Design review of a minibinder against transcription elongation factor GreA

The target is transcription elongation factor GreA from Alphaproteobacteria.

Target sequence: MSRAFVKEQDGQDAVEELPEHPISHNPNFVTQRGLAFVDEEIETARKRLAHAQHETDRAGIARASRDLRYWTQRRATAQLVEPPKAPKKVAFATRVTIKRDDGRAQTFSIVGEDEADLEKGLIAYTVPIARALLGLEVGDEAEMPGGDGEVIAIEAL

Starting binder sequence: NPDDRRDERIYLGLEGMIEHSQREIRYLPGDSAEYRFYVELLRILERILPAFMPYLEERREERRRQ

Folding the sequences together gives this model.
Amino acid sequence: MSRAFVKEQDGQDAVEELPEHPISHNPNFVTQRGLAFVDEEIETARKRLAHAQHETDRAGIARASRDLRYWTQRRATAQLVEPPKAPKKVAFATRVTIKRDDGRAQTFSIVGEDEADLEKGLIAYTVPIARALLGLEVGDEAEMPGGDGEVIAIEAL
Amino acid sequence: NPDDRRDERIYLGLEGMIEHSQREIRYLPGDSAEYRFYVELLRILERILPAFMPYLEERREERRRQ
Repeated sequence: MSRAFVKEQDGQDAVEELPEHPISHNPNFVTQRGLAFVDEEIETARKRLAHAQHETDRAGIARASRDLRYWTQRRATAQLVEPPKAPKKVAFATRVTIKRDDGRAQTFSIVGEDEADLEKGLIAYTVPIARALLGLEVGDEAEMPGGDGEVIAIEAL
Repeated sequence: NPDDRRDERIYLGLEGMIEHSQREIRYLPGDSAEYRFYVELLRILERILPAFMPYLEERREERRRQ
């Protein structure tokens, strides 16, 4: 794509050299919460763009426009997945509880890439821990980083 | 087992740094030194993480044989 399409320039032209935000090649599965998050990011980017336009902030315009392009693409490819009712297997939009060999219980919620937040136990369905858990049933052993664990509960998100 | 806890902590730390770097890239000015730092950090982590998983599996196998 020609750079000439992007915009006119001033002394703040560094934003034209920015790569686009990386777009994942994985299917864009989202929970309802994840879809709401993407819609919020679109709205935030639109507000930032309007503000930057009002201030004639060329770097801000370019940054907000890039963010808006990214989130618009994420919204366009979003595939909403409803949580399974009474899940028997670990799946997208389920919360799984693991009992580790040392007796600790850990809980992970398997969500889309944009909704991931490890501090809250939200893991993208694409990361190694999630791949180890997907498809397991209560009573199954998971081979996880740092040792094994047993699936002891599976709940719909 | 302290070795299992350490390996878990290292793995979660790597995943956390990847997540953090992706978030920073999203919101930092692209002409900032901080943006360039996180872009490079993310590239390094994405190379390291696949190599790290087989290492962890090998260490677990060694512990099981003892």

Binding was never measured, and all structures and outcomes here are computed predictions.

Step 1 applies p.Arg64Gly to the starting binder, which serves as the template until a better design replaces it. Predicted binding is judged worse, and the swap is dropped. Glycine removes a long, positive side chain near the end of the binder's second helix and generally makes a helix less stable. The starting binder has no reliable placement on the target, so contacts cannot explain the result.

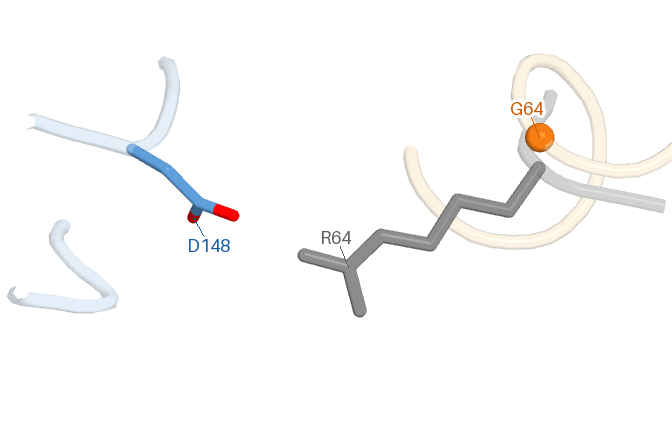
The p.Arg64Gly swap is shown near target Asp148, with the old side chain in gray, the new one in orange and the target in blue. In every panel, a dashed line is a polar contact in that particular model; the text follows the consensus of the predictions, so the two can differ.

In step 2, p.Tyr35Asp renders the binder less potent in predicted binding. An aromatic ring in the second helix gives way to a short acid, which offers less nonpolar surface and suits helices poorly. With the binding mode still uncertain, no particular contact can be blamed. The template keeps Tyr35.

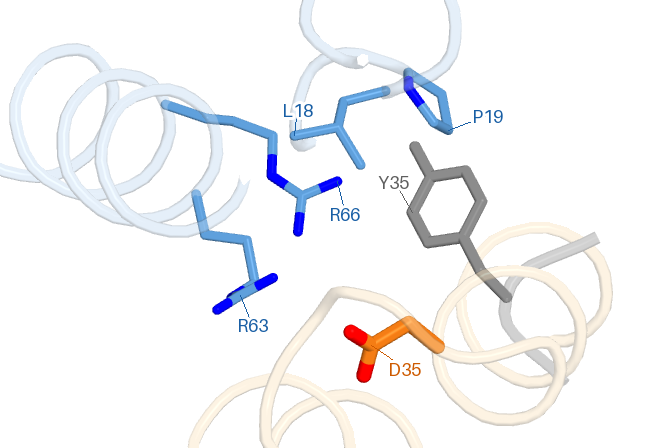
The p.Tyr35Asp swap is shown with target Leu18, Pro19, Arg63 and Arg66.

Step 3 is p.Leu12Phe, which according to the prediction makes the binder better at holding the target. Whereas the leucine had no dependable placement against the target, the phenylalanine reaches from the first helix to target Phe108, Leu118, Ile129 and Pro145. These form a hydrophobic patch, and a broad aromatic ring plausibly covers it well enough to anchor the helix. This variant becomes the template.

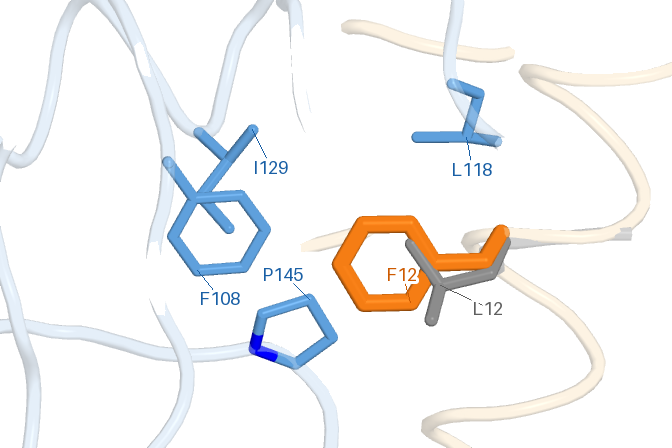
The p.Leu12Phe swap is shown with target Phe108, Leu118, Ile129 and Pro145.

For p.Leu28Ser in step 4, predicted affinity is higher than the template's. Binder Leu28, in the loop between the helices, makes a backbone hydrogen bond to target Arg66, whereas serine only grazes that residue. Binder Gly30 now supplies a backbone bond to the arginine, binder Tyr35 rests against it, and binder Asp31 meets target Pro19. The smaller, polar side chain may let the loop settle in a way that benefits its neighbors. The swap is carried forward.

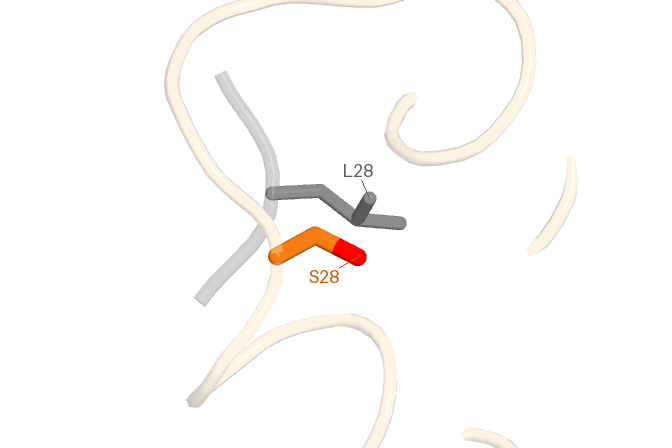
The p.Leu28Ser swap is shown with no target residue near enough to draw.

Step 5 compares p.Glu19Gln with the template, and predicted binding is judged equivalent. Binder Glu19, in the first helix, lies against target Asp117 and Leu118 and hydrogen bonds to the latter's backbone. Glutamine keeps these contacts while removing a negative charge beside the aspartate. Elsewhere, binder Glu15 and Leu56 gain packing and binder Arg60 pairs with target Asp148, but binder Arg26 loses its salt bridge to target Asp114. The gains and loss may cancel, and the template is unchanged.

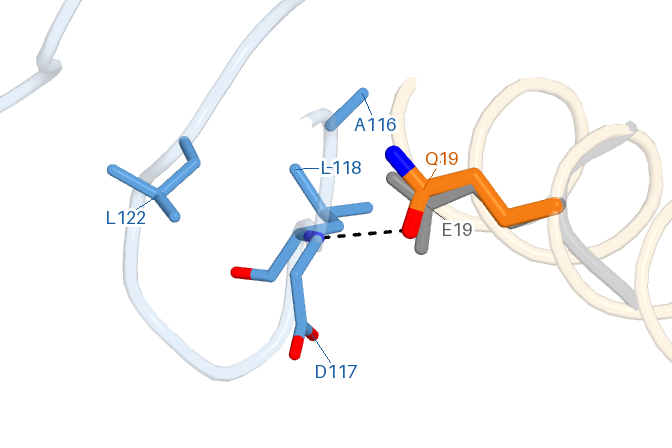
The p.Glu19Gln swap is shown with target Ala116, Asp117, Leu118 and Leu122.

In step 6, p.Glu19Gln/p.Ile44Arg leaves the binder neither more nor less potent in predicted binding. The glutamine behaves as before, and binder Arg26 again gives up target Asp114, this time gaining contact with target Phe37. Position 44, in the binder's second helix, has no lasting contact with the target as either isoleucine or arginine, which may be why the added charge makes little difference. Neither swap is adopted here.

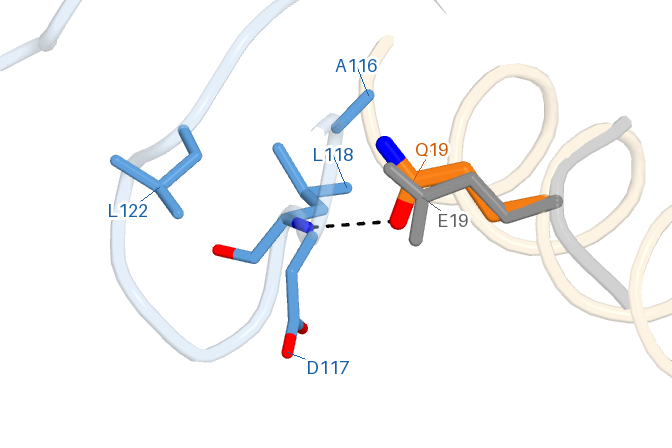
The p.Glu19Gln swap from this pair is shown with target Ala116, Asp117, Leu118 and Leu122.

Step 7 is p.Gly30Pro/p.Glu40Arg, predicted to make the binder far worse at holding the target. Proline lies against target Arg63 and Arg66 but lacks the glycine's backbone hydrogen bond to the latter. Binder Asp31 also leaves target Pro19, and binder Tyr35 trades its contacts with target His21 for a bond to the backbone of target Glu20. Binder position 40 stays clear of the target in both forms. A rigid proline may distort the loop, but the charge reversal in the second helix could also contribute. Both are discarded.

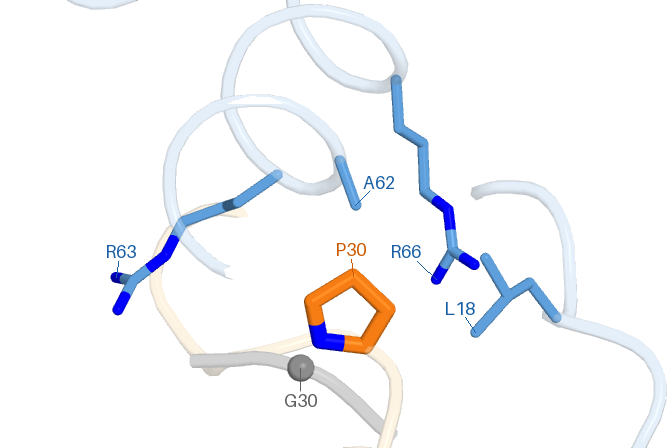
The p.Gly30Pro swap is shown with target Leu18, Ala62, Arg63 and Arg66.

For p.Glu19Gln/p.Pro54Ala in step 8, computed affinity is higher. Binder Gln19 still touches target Asp117, without the like charge, and bonds to the backbone of target Leu118. Binder position 54 has no persistent target contact before or after, yet nearby Leu56 now meets target Pro145, and binder Arg60 reaches target Glu143 and the Met144 backbone. In exchange, binder Phe12, Gly30 and Asp31 lose contacts with target Pro145, Arg66 and Pro19, respectively.

Since p.Glu19Gln alone is neutral, the gain appears to need Ala54, whether by itself or in combination. Replacing a proline probably lets the second helix run more regularly along the target. Both swaps enter the template.

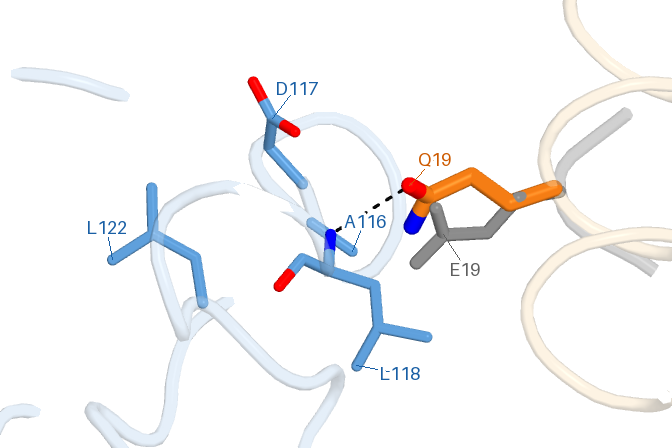
The p.Glu19Gln swap is shown among target Ala116, Asp117, Leu118 and Leu122.

Step 9 sets p.Phe12Tyr against this template, and predicted binding is judged worse. The ring still sits on target Phe108, Leu118 and Ile129, and the tyrosine adds a hydrogen bond to target Gln106. One reading is that this bond does not repay the cost of taking a hydroxyl out of water beside a hydrophobic patch. The template retains Phe12.

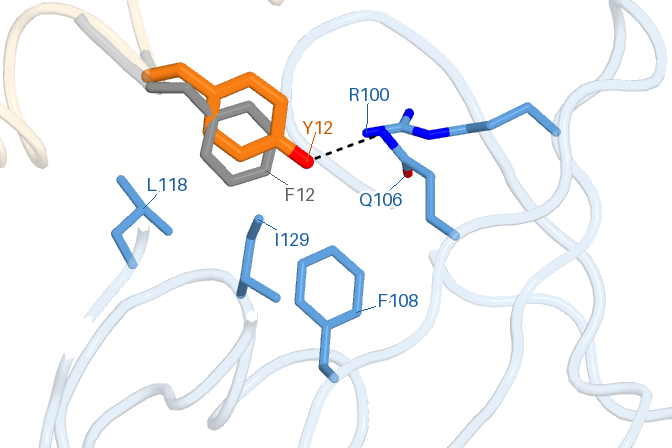
The p.Phe12Tyr swap is shown with target Arg100, Gln106, Phe108, Leu118 and Ile129.

In step 10, p.Asp4Ser renders the binder less potent in modelled binding. Binder Asp4, near the start of the first helix, fits against target Gly146 and Gly147. Serine replaces that packing with a hydrogen bond to the backbone of target Gly146. The aspartate's fit against this loop, or its charge, seems to be worth more than the new bond, and the swap is set aside.

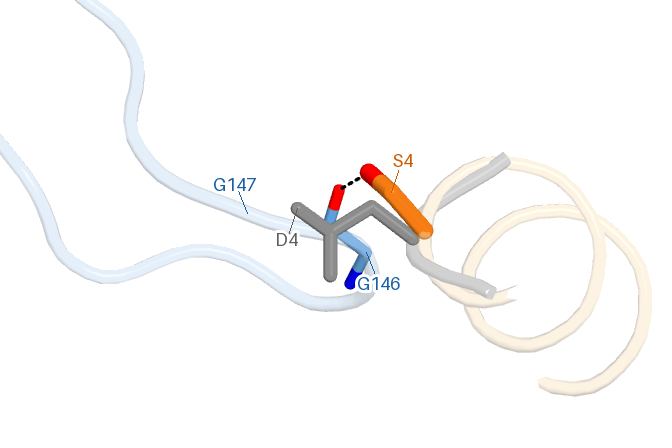
The p.Asp4Ser swap is shown with target Gly146 and Gly147.

Step 11 is p.Phe12Leu, a return to the starting residue that is predicted to make the binder worse at holding the target. Leucine keeps target Leu118 but no longer reaches target Phe108 or Ile129. Binder Gln19 and Leu49 also lose their packing against target Asp117 and Pro128, respectively. Together with the tyrosine result, this suggests that the patch favors a side chain both large and wholly nonpolar. Phenylalanine stays.

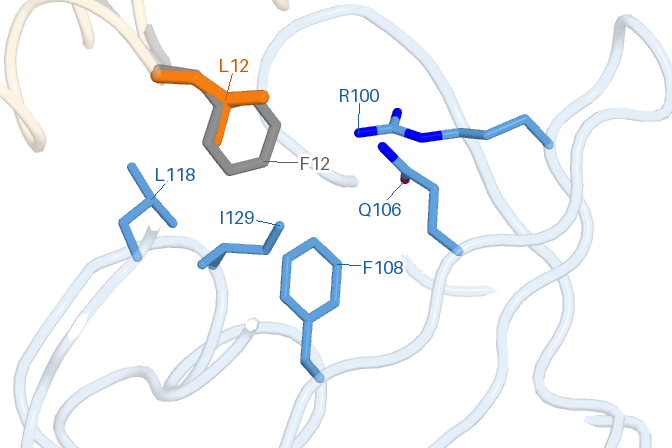
The p.Phe12Leu swap is shown with target Arg100, Gln106, Phe108, Leu118 and Ile129.

For p.Arg5Lys in step 12, expected affinity is similar to the template's. Binder Arg5, in the first helix, leans on target Arg104 despite their shared positive charge. Lysine gives up that packing and forms a salt bridge with target Asp102, while remaining near the target arginine. The trade looks roughly even, and the template keeps Arg5.

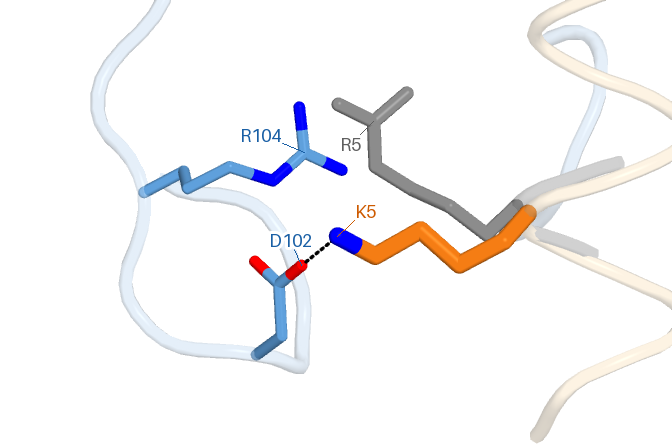
The p.Arg5Lys swap is shown with target Asp102 and Arg104.

Step 13 tests p.Leu49Trp, whose predicted binding is judged far worse. Either side chain touches target Pro128, but with tryptophan, binder Met53 and Leu56 farther along the second helix both lose target Pro145. The bulky indole may prop the helix away from the surface, a cost that a new contact between binder Arg26 and target His21 apparently cannot offset. The swap is rejected.

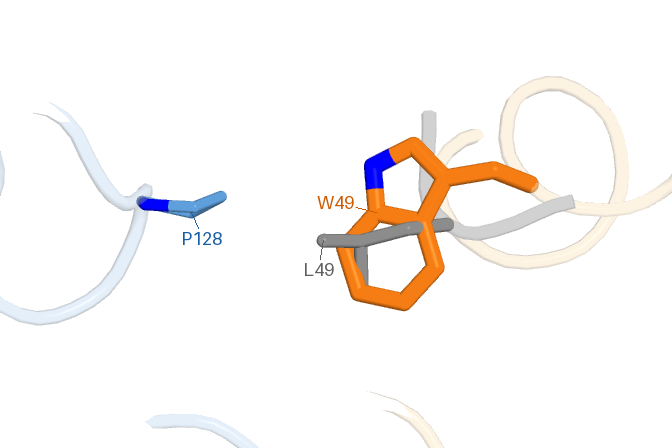
The p.Leu49Trp swap is shown with target Pro128.

In step 14, p.Arg23Glu leaves the binder less potent in computed binding. Binder Arg23, in the first helix, forms a salt bridge with target Asp117, whereas glutamate finds no stable partner. Losing that bridge and presenting an acid to an acidic part of the target is the likely cause. The arginine remains in the template.

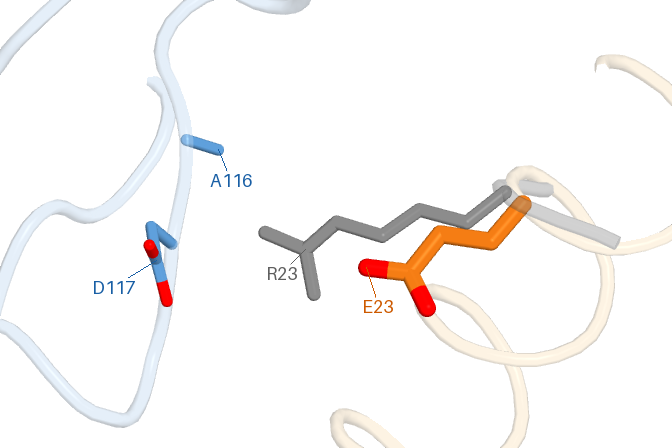
The p.Arg23Glu swap is shown with target Ala116 and Asp117.

Step 15 is p.Ser28Glu/p.Met53Gly, which according to the prediction makes the binder far worse at holding the target. Binder position 28 only skims the target in either form. Binder Met53, however, lies across target Pro128 and Pro145, and glycine loses both while probably loosening the helix. Binder Gly30 and Asp31 recover their earlier loop contacts without rescuing the design. The missing methionine is the more obvious suspect, although neither swap is tested alone. Neither is kept.

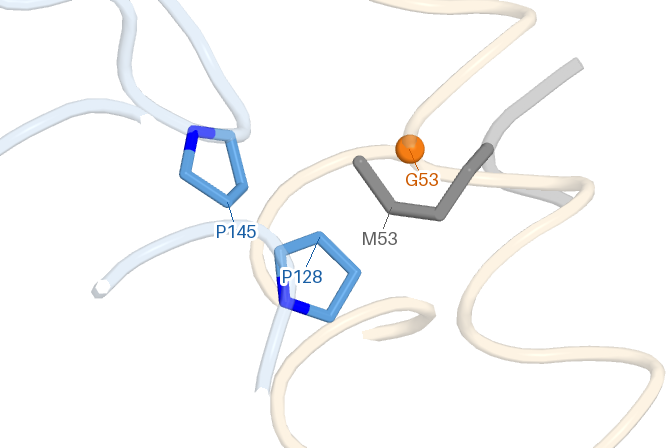
The p.Met53Gly swap is shown with target Pro128 and Pro145.

For p.Asp7Asn in step 16, predicted affinity is similar. Acid and amide alike only brush target Gly146 from the first helix, so charge at this peripheral position seems to matter little. Binder Glu57 is no longer close to the like charge of target Glu143, with no evident benefit. The template is unchanged.

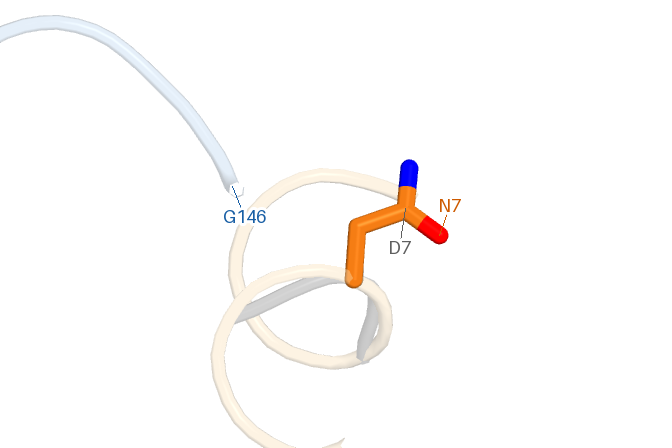
The p.Asp7Asn swap is shown with target Gly146.

The best design overall is the template from step 8, p.Leu12Phe/p.Glu19Gln/p.Leu28Ser/p.Pro54Ala. Its predicted binding is far better than the starting binder's, and its interface is modelled with confidence.

Final binder sequence: NPDDRRDERIYFGLEGMIQHSQREIRYSPGDSAEYRFYVELLRILERILPAFMAYLEERREERRRQ

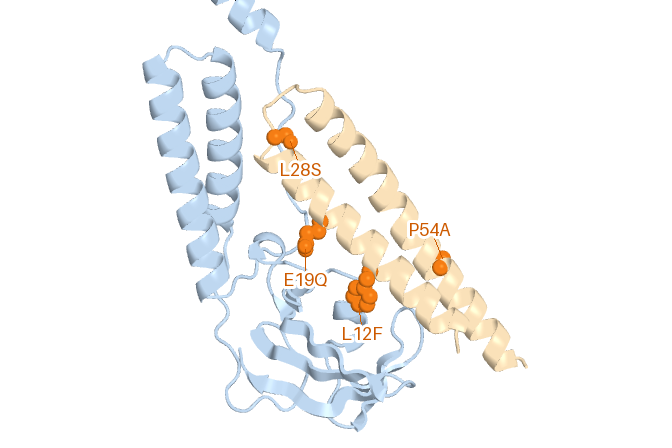
The final complex is shown with the target in pale blue, the binder in pale orange and the side chains that differ from the start as orange spheres.

The predictions favor a binder with a hydrophobic center. Binder position 12 does best with phenylalanine against target Phe108, Leu118 and Ile129, ahead of both leucine and tyrosine. Beside it, binder Tyr11, Leu49, Met53 and Leu56 cover the surface around target Pro128 and Pro145. Medium-sized nonpolar side chains appear to suit binder positions 49 and 53, supported by alanine rather than proline at 54 in a design that also carries Gln19. In the binder's loop, serine is preferred to leucine at 28.

Around that center, the predictions favor keeping binder Arg23 opposite target Asp117 and binder Asp4 against target Gly146 and Gly147. The final model also pairs binder Glu8 with target Arg100 and Arg104, and binder Arg60 and Arg64 with target Glu143, although of these binder residues only Arg64 is varied, and only in the starting design. Conservative swaps at binder positions 5 and 7 are tolerated. The binder changes to avoid are tryptophan at 49, an acid at 23 and serine at 4, along with aspartate at 35 and glycine at 64 on the evidence of the starting design. Proline at 30 and glycine at 53 are also suspect, though each is seen only alongside another swap.